# Substitutions in a minibinder against a 4Fe-4S dicluster protein

The target is a 4Fe-4S dicluster domain-containing protein from Chloroflexota.

Target sequence: MARYALVIDTTKCVGCGACKKACQIRNDLPEGSSYIHFVTQGDPAQPTFLPVQCQHCANPPCASVCPARATHHSDEGVVLVKEKKCVGCKYCQVACPYQARIFDEERGVADKCWLCLDDVRAGKNPACVNACVMGARIFGRRDDPGSEVARLIASGRAQPLHPEFGTEPGVLYYIL

Starting binder sequence: SPYMELRRFIEREARKIARVMRERGYSDEETREKLAKSIARLIAARKMKGKVTSEDEIELLKLVHRILQ

Predicted structure:
């Protein structure tokens, strides 16, 4: 079970891309690479913006297809890639139903959001959370009943993207 | 078509990746077993999204067996 949750409040997100840019800077991503992409839904005149990144699934297809077990869960349940083990097959990229994987062509390895786990272990928020001026990114311990993410999950209004896939995401989208 | 895209991907990459795994120290048996399982799970993941049918899956699994002999 994932220790953390990231709740994205789609009623507050304005699609500005600050989270995407902060993530690119934090991770030294090359031009044109991003761990975060945006999907739009609803009325074109007033769209809902869904920023999508690795969902850190409890039942991750990307791990199940990995022939070298480079893709795995950390102790906290964060989905990570051991680059030394990665054989460059891109199966994880093909298997991810959220299109949240990229490939580092220069190094020949899979790449993705890693939840800024070093910062999180030090008690800090991920870069994407810190960058959101609308307060649309709520991060915390889902195993702490007193946390805001635990309250949002308990409300029933924070839902995974495509729950029918059975991936059990750690990233949830709050809607009305 | 999504079927042909997946088929071409499997054909193009499976032998190359098998060679990389052997270079990384996996035995021939481990390589065949792990790749066959991984590709079968890849096909199942695409089927779950409605991108391939159960009939497509059968044909793709026969291809995988042939490639990894």
């Amino acid at each position: 079970m994932a220790r953390y949750a990231l709740v994205i409040d789609t009623t507050k997100c304005v699609g500005c891309g600050a989270c995407k840019k902060a993530c690119q800077i934090r991770n030294d991503l090359p031009e044109g690479s991003s761990y975060i992409h945006f999907v739009t839904q609803g009325d074109p005149a007033q769209p809902t913006f869904l920023p999508v990144q690795c969902q850190h699934c409890a039942n991750p297809p990307c791990a199940s297809v990995c022939p070298a077990r480079a893709t795995h869960h950390s102790d906290e349940g964060v989905v990570l890639v051991k680059e030394k083990k990665c054989v460059g097959c891109k199966y994880c990229q093909v298997a991810c139903p959220y299109q949240a994987r990229i490939f580092d062509e220069e190094r020949g390895v899979a790449d993705k959001c890693w939840l800024c786990l070093d910062d999180v272990r030090a008690g800090k928020n991920p870069a994407c959370v810190n960058a959101c001026v609308m307060g649309a990114r709520i991060f915390g311990r889902r195993d702490d009943p007193g946390s805001e993410v635990a309250r949002l999950i308990a409300s029933g209004r924070a839902q995974p993207l495509h729950p029918e896939f059975g991936t059990e995401p750690g990233v949830l989208y709050y809607i009305l | 078509s999504p079927y042909m895209e997946l088929r071409r991907f499997i054909e193009r990459e499976a032998r190359k990746i098998a060679r990389v795994m052997r270079e990384r120290g996996y035995s021939d048996e481990e390589t065949r077993e792990k790749l066959a399982k991984s590709i079968a799970r890849l096909i199942a993941a695409r089927k779950m999204k409605g991108k391939v049918t159960s009939e497509d899956e059968i044909e793709l699994l026969k291809l995988v067996h042939r490639i990894l002999q």

All structures here are predicted, and every effect on binding is computed from them rather than measured.

## Step 1: L6→A and S38→A

Binder L6, on helix 1, only grazes target V94. Binder S38, on helix 2, hydrogen-bonds to the backbone of target V65 and lies against V65, P67 and Y91. With both replaced by alanine, the variant ranks lower than the starting design, which remains the incumbent.

The variant has no reliable placement on the target, so its contacts are unknown. Loss of the serine hydroxyl is a plausible cause, although its effect cannot be separated from that of L6→A.

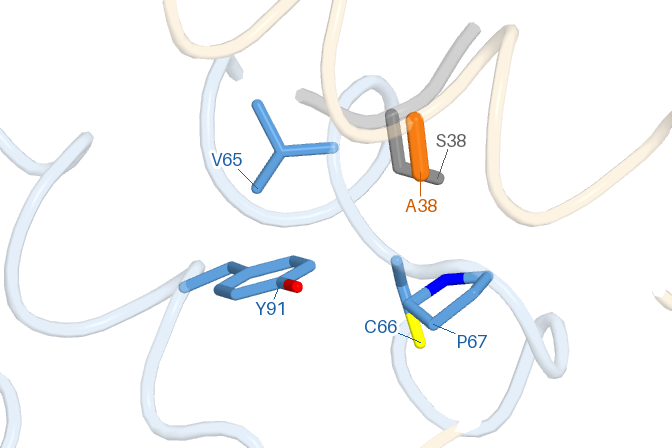
S38→A beside target V65, C66, P67 and Y91, with the old side chain in gray, the new one in orange and target residues in blue. Dashes in these pictures mark polar contacts in a single prediction; some don't hold up in repeat predictions, and the text doesn't count them.

## Step 2: F9→V

On binder helix 1, F9 rests against target K90, Y91 and V94. Substituting valine is predicted to be deleterious, and F9 stays.

No dependable model of the complex emerges. Valine is still hydrophobic, but it is probably too short to cover the surface that the phenyl ring spans, and its β-branching is less suited to a helix.

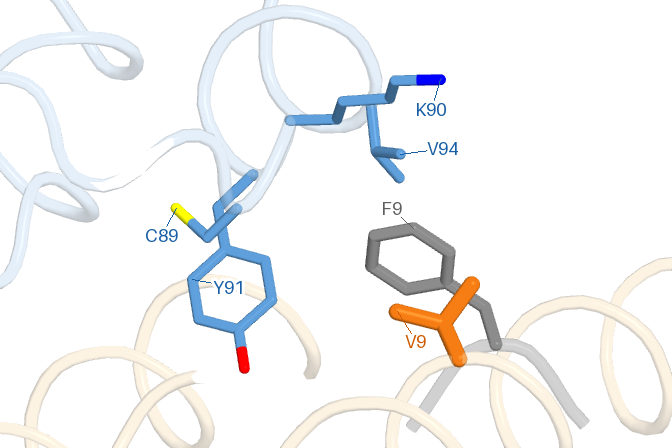
F9→V with target C89, K90, Y91 and V94.

## Step 3: R41→P

Proline replaces binder R41, a helix 2 residue that contacts target S64 and hydrogen-bonds to its backbone. Predicted binding is weaker, so the substitution is dropped.

Where this variant would sit is uncertain. Proline cannot donate a hydrogen bond from either its side chain or its backbone, so it may both remove the link to S64 and distort the helix.

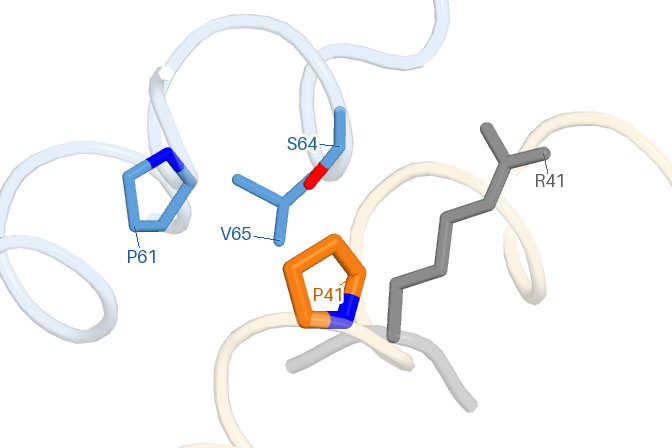
R41→P, overlaid on the incumbent's pose, near target P61, S64 and V65.

## Step 4: L42→F

Binder L42, on helix 2, sits in a hydrophobic patch formed by target Y91, V94 and A95. The phenylalanine variant is predicted to bind worse, and the incumbent keeps its leucine.

The prediction does not settle on a bound arrangement. Since both side chains are nonpolar, shape is the likelier problem: a broad, rigid ring may not fit where leucine does.

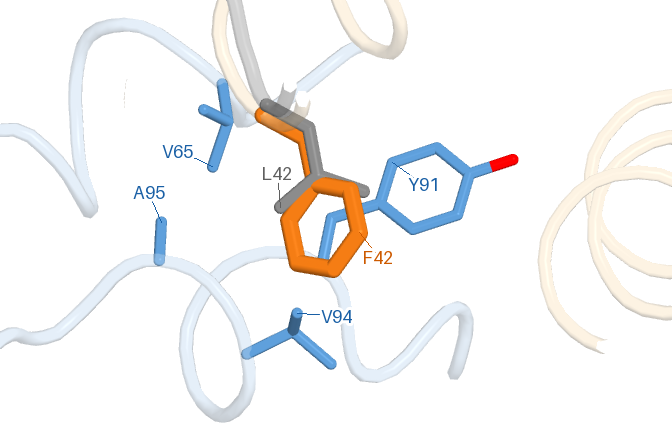
L42→F, superimposed on the incumbent's pose, with target V65, Y91, V94 and A95.

## Step 5: A45→L

The methyl group of binder A45, one turn further along helix 2, touches target A95. Enlarging this residue to leucine gives a design that ranks lower and is set aside.

Its contacts cannot be read with any certainty. Alanine often serves where a helix approaches its partner closely, and leucine may hold the two surfaces apart here.

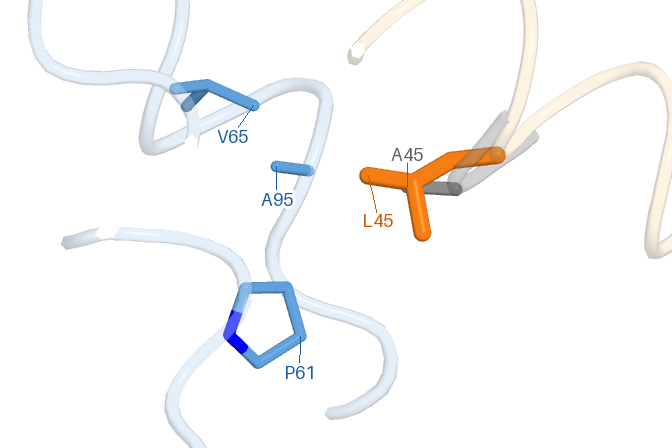
A45→L next to target P61, V65 and A95.

## Step 6: S38→K

This step puts lysine in place of binder S38, which hydrogen-bonds to the target backbone at V65 and also meets P67 and Y91. The substitution is predicted to be deleterious and is not carried forward.

The modelled complex is too doubtful to interpret. Lysine can donate hydrogen bonds, but its charged amine lies at the end of a long chain, which probably suits this short-range contact poorly.

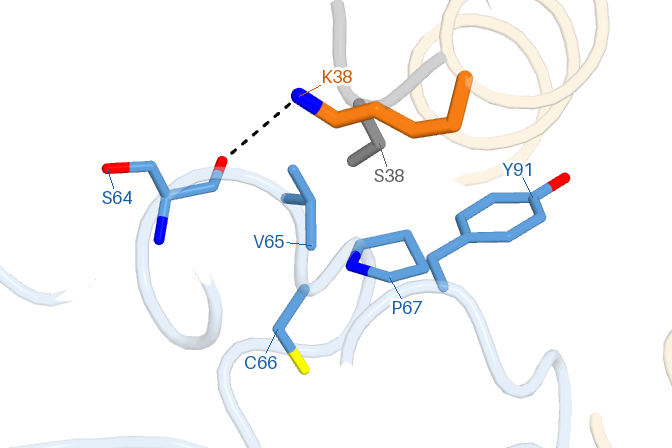
S38→K among target S64, V65, C66, P67 and Y91.

## Step 7: R24→Y

From helix 1, binder R24 hydrogen-bonds to the backbone of target K84 and C86. With tyrosine in its place, predicted binding is weaker, and the incumbent is unchanged.

No trustworthy pose is available for the variant. Arginine offers a flexible chain and several donors to backbone carbonyls, an arrangement that a single hydroxyl on a stiff ring is unlikely to reproduce.

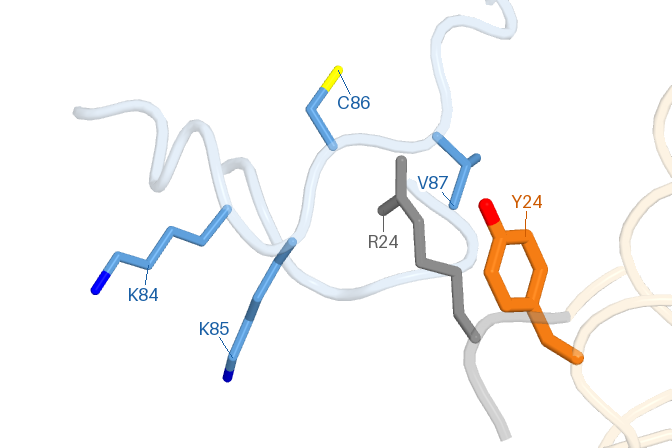
R24→Y, laid onto the incumbent's pose, beside target K84, K85, C86 and V87.

## Step 8: A14→M

Binder A14, on helix 1, makes only glancing contact with target Y91. A methionine here ranks lower, so the alanine is retained.

The binder's position on the target is left unresolved. A light contact need not mean that there is room to fill, and the longer side chain may crowd Y91 or the binder residues around it.

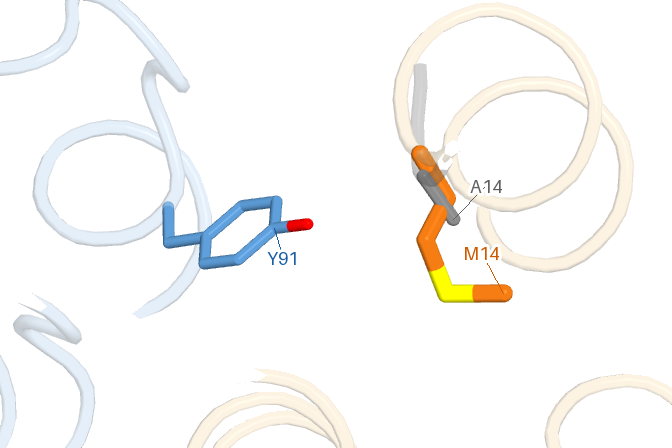
A14→M and target Y91.

## Step 9: F9→H and I17→Y

Two helix 1 residues of the binder change together. F9, which lies against target K90, Y91 and V94, becomes histidine, and I17, which touches target C89, becomes tyrosine. The double variant is predicted to bind worse and is discarded.

It yields no credible bound structure. Histidine is smaller and more polar than phenylalanine, while tyrosine adds bulk near C89. Either substitution, or both, could be responsible.

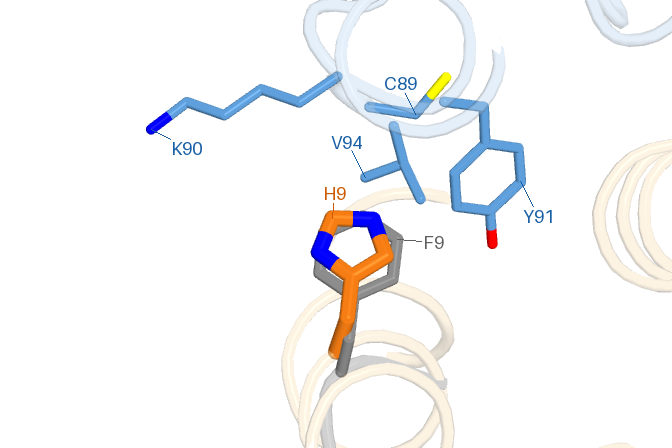
F9→H with target C89, K90, Y91 and V94.

## Step 10: I17→T and V20→T

Binder I17 and V20 lie a turn apart on helix 1 and contact target C89 and V87, respectively. With threonine at both positions, the design ranks far higher and becomes the incumbent.

T17 still touches C89 and T20 still touches V87, while binder L35 on helix 2 gains a contact with target Y91. Threonine keeps the β-branched shape, adds a hydroxyl and is smaller than isoleucine, so the helices may settle more snugly onto the target. These modest contact changes do not fully explain so large a gain, and neither substitution can be credited alone.

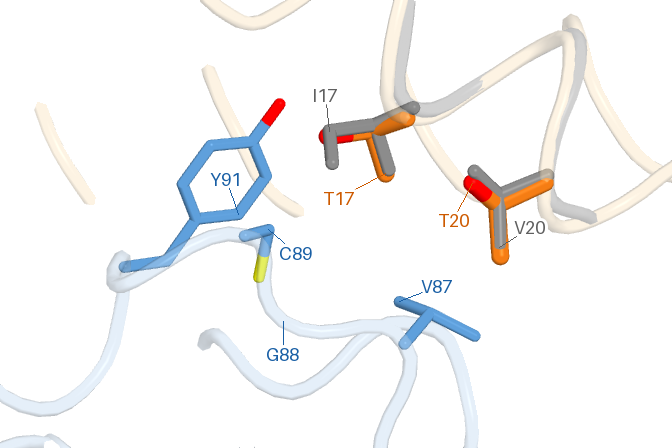
I17→T and V20→T facing target V87, G88, C89 and Y91.

## Step 11: R41→L

In the new incumbent, leucine replaces binder R41, the residue that leans on target S64 and hydrogen-bonds to its backbone. Predicted binding is much weaker, and R41 stays.

L41 still contacts S64, but the hydrogen bond is gone. Because leucine is comfortable in a helix, this result points to the polar interaction more clearly than the proline of step 3 does. Simply covering S64 appears to be insufficient.

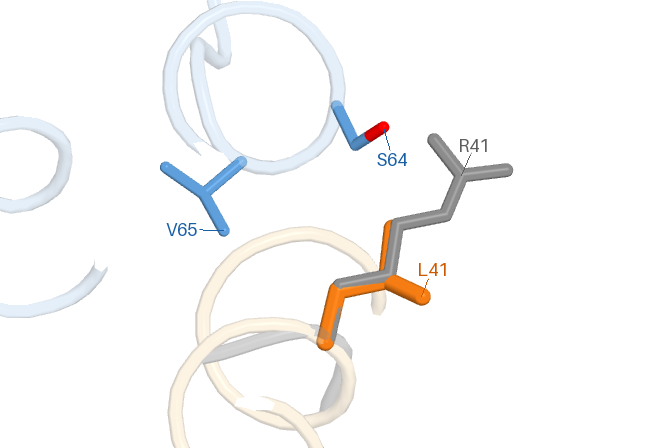
R41→L beside target S64 and V65.

## Step 12: F9→A and S38→Y

Binder F9, which covers target K90, Y91 and V94, becomes alanine. Binder S38, hydrogen-bonded to target V65 and adjoining P67 and Y91, becomes tyrosine. The pair is predicted to be strongly deleterious, and neither substitution is kept.

The variant cannot be placed reliably on the target. It probably leaves a gap at position 9 and overfills position 38, in line with the single substitutions of steps 2 and 6, although the share of each is unknown.

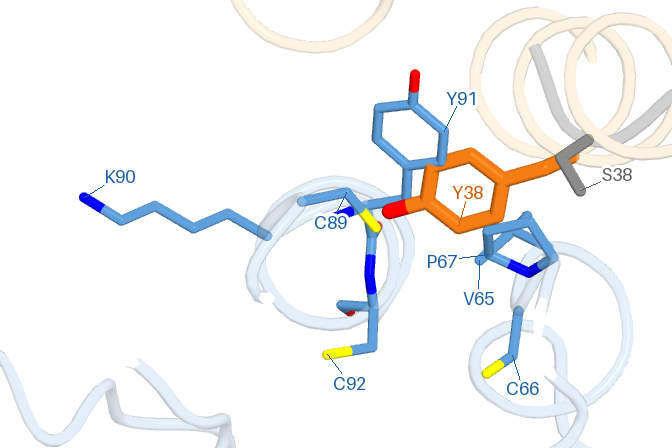
S38→Y, overlaid on the incumbent's pose, with target V65, C66, P67, C89, K90, Y91 and C92.

## Step 13: K34→R

Binder K34, on helix 2, just brushes target P67. The arginine variant is predicted to bind better and takes over as the incumbent, with T17 and T20 still in place.

R34 lies against P67 and hydrogen-bonds to its backbone. The charge is unchanged, so the gain probably comes from the reach and hydrogen-bonding geometry of the guanidinium group. R34 also sits near the positively charged target R69, but any repulsion seems to be outweighed.

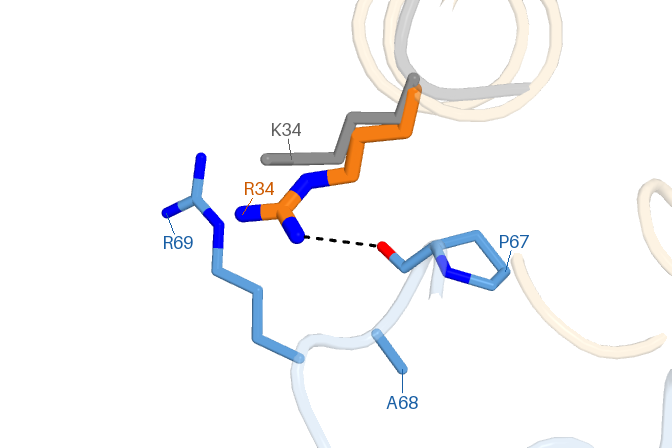
K34→R near target P67, A68 and R69.

## Step 14: K49→M

Further along helix 2, binder K49 contacts target P97 and F165 and hydrogen-bonds to the backbone of P97. Replacing it with methionine is predicted to be highly beneficial, and M49 joins the incumbent.

Methionine gives up the hydrogen bond, keeps the contacts with P97 and F165 and also reaches target A95. Its binder neighbor M48 now touches P97 too. This patch is largely nonpolar, so a flexible, uncharged side chain probably covers it without the cost of stripping water from a lysine amine.

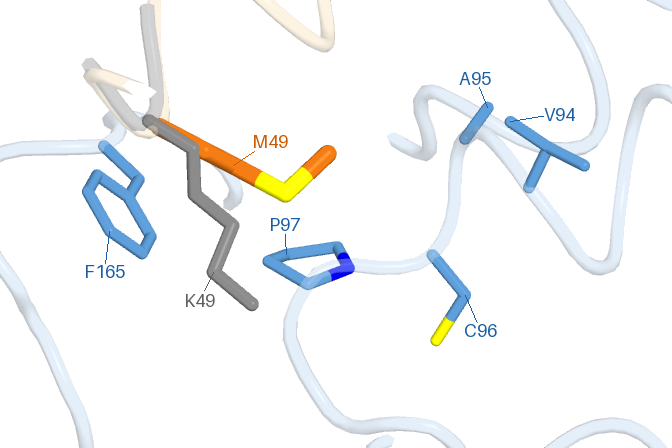
K49→M with target V94, A95, C96, P97 and F165.

## Step 15: S38→L

Leucine takes the place of binder S38, which sits against target V65, P67 and Y91 and bonds to the V65 backbone. The result ranks far lower, so serine is retained.

L38 contacts target V65, C66 and P67, but has neither the hydrogen bond nor the contact with Y91. Binder helix 1 is affected as well. T17 leaves target C89 for P67 and Y91, hydrogen-bonding to the latter, while M21 loses P67 and R24 loses its bond to the C86 backbone. The larger side chain seems to shift the whole binder. Every variant tried at position 38 is consistent with a need for both small size and a hydroxyl.

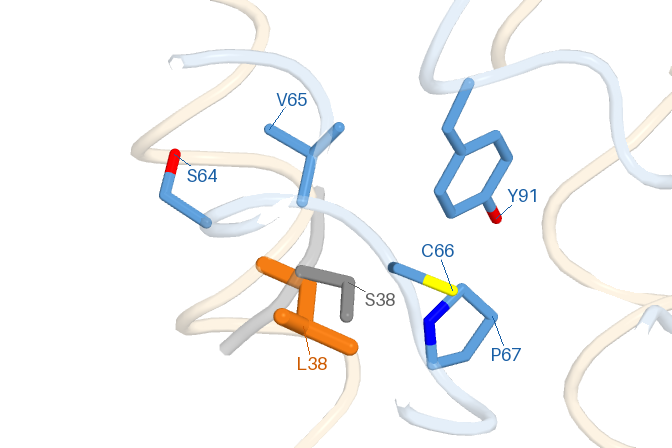
S38→L among target S64, V65, C66, P67 and Y91.

## Step 16: M21→V

Binder M21 extends from helix 1 to target P67. With valine there, the design is predicted to bind much worse, and the incumbent stands.

V21 no longer reaches P67 and only skims target V87. Elsewhere, binder L35 loses target Y91 and binder M48 loses target P97, although binder R24 gains a hydrogen bond to the backbone of target K85. The length of methionine probably helps to seat the binder, which would account for changes so far from the substitution.

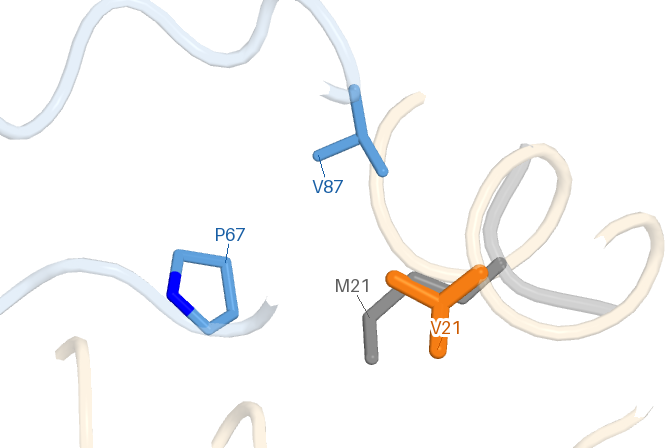
M21→V with target P67 and V87.

## Step 17: T17→L and M49→I

Binder T17, in contact with target C89, becomes leucine, and binder M49, in contact with target A95, P97 and F165, becomes isoleucine. Predicted binding is far weaker, and both substitutions are dropped.

L17 spreads over target P67, V87, C89 and Y91, whereas I49 retains only F165. Binder L35 loses target P67 and Y91, and binder S38 no longer lies snugly against V65. New contacts from binder R24 to target V87 and from binder R41 to target V65 do not compensate. L17 may displace L35, and isoleucine may lack the reach of methionine, but the two effects cannot be separated.

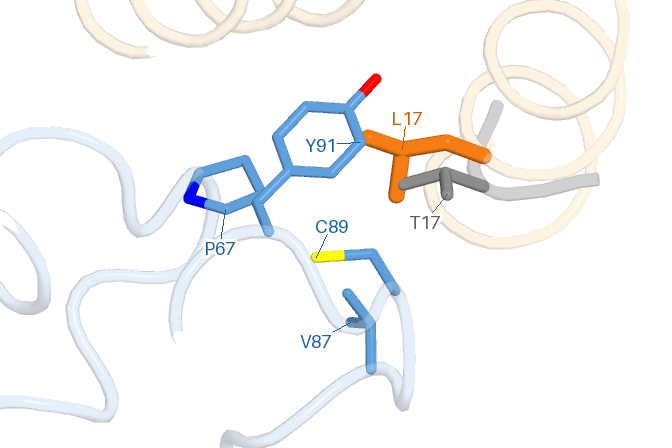
T17→L beside target P67, V87, C89 and Y91.

## The resulting design

The best design overall carries I17→T, V20→T, K34→R and K49→M, and it ranks far higher than the starting design. Its interface is predicted with confidence.

Final binder sequence: SPYMELRRFIEREARKTARTMRERGYSDEETRERLAKSIARLIAARKMMGKVTSEDEIELLKLVHRILQ

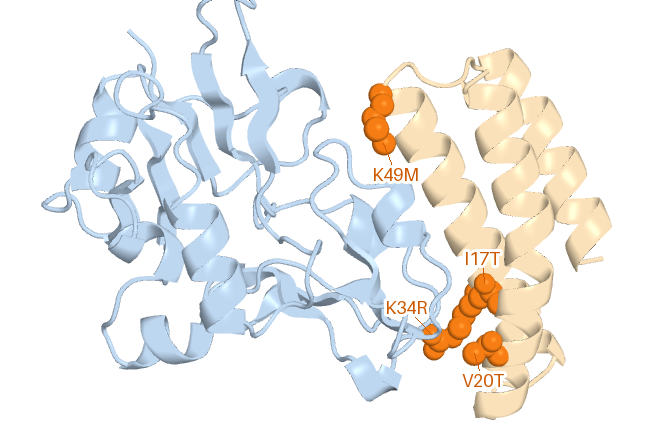
The whole final complex, with the target in pale blue, the binder in pale orange and the side chains that differ from the start as orange spheres.

## What this target wants from a binder

The predictions favor a closely fitted nonpolar surface around target P67, Y91, V94 and A95. On the binder, this means an aromatic F9, a long M21, a leucine at 42 and a small A45. L35 and I39 also contact this surface, though neither is varied. Toward target P97 and F165, flexible, uncharged methionine is much preferred to lysine at binder position 49. Opposite target C89 and V87, threonines at 17 and 20 are favored as a pair.

The favored polar contacts are hydrogen bonds to the target backbone: binder R24 to C86, R34 to P67, S38 to V65 and R41 to S64. Binder R46 makes a similar bond to V94, but its importance is untested. Arginine appears to suit the sites that need reach, and serine the tight site at 38.

The predictions argue against added bulk at binder positions 14, 38, 42 and 45, shorter side chains at 9 and 21, and giving up the arginines at 24 and 41. The evidence for 14, 24, 42 and 45 is thinner, since each rests on a single variant of the starting design with no interpretable pose. Extra hydrophobicity alone is not rewarded: it is predicted to help at 49, where the target surface is nonpolar, and to hurt at 38 and 41, where it removes a hydrogen bond that appears to matter more.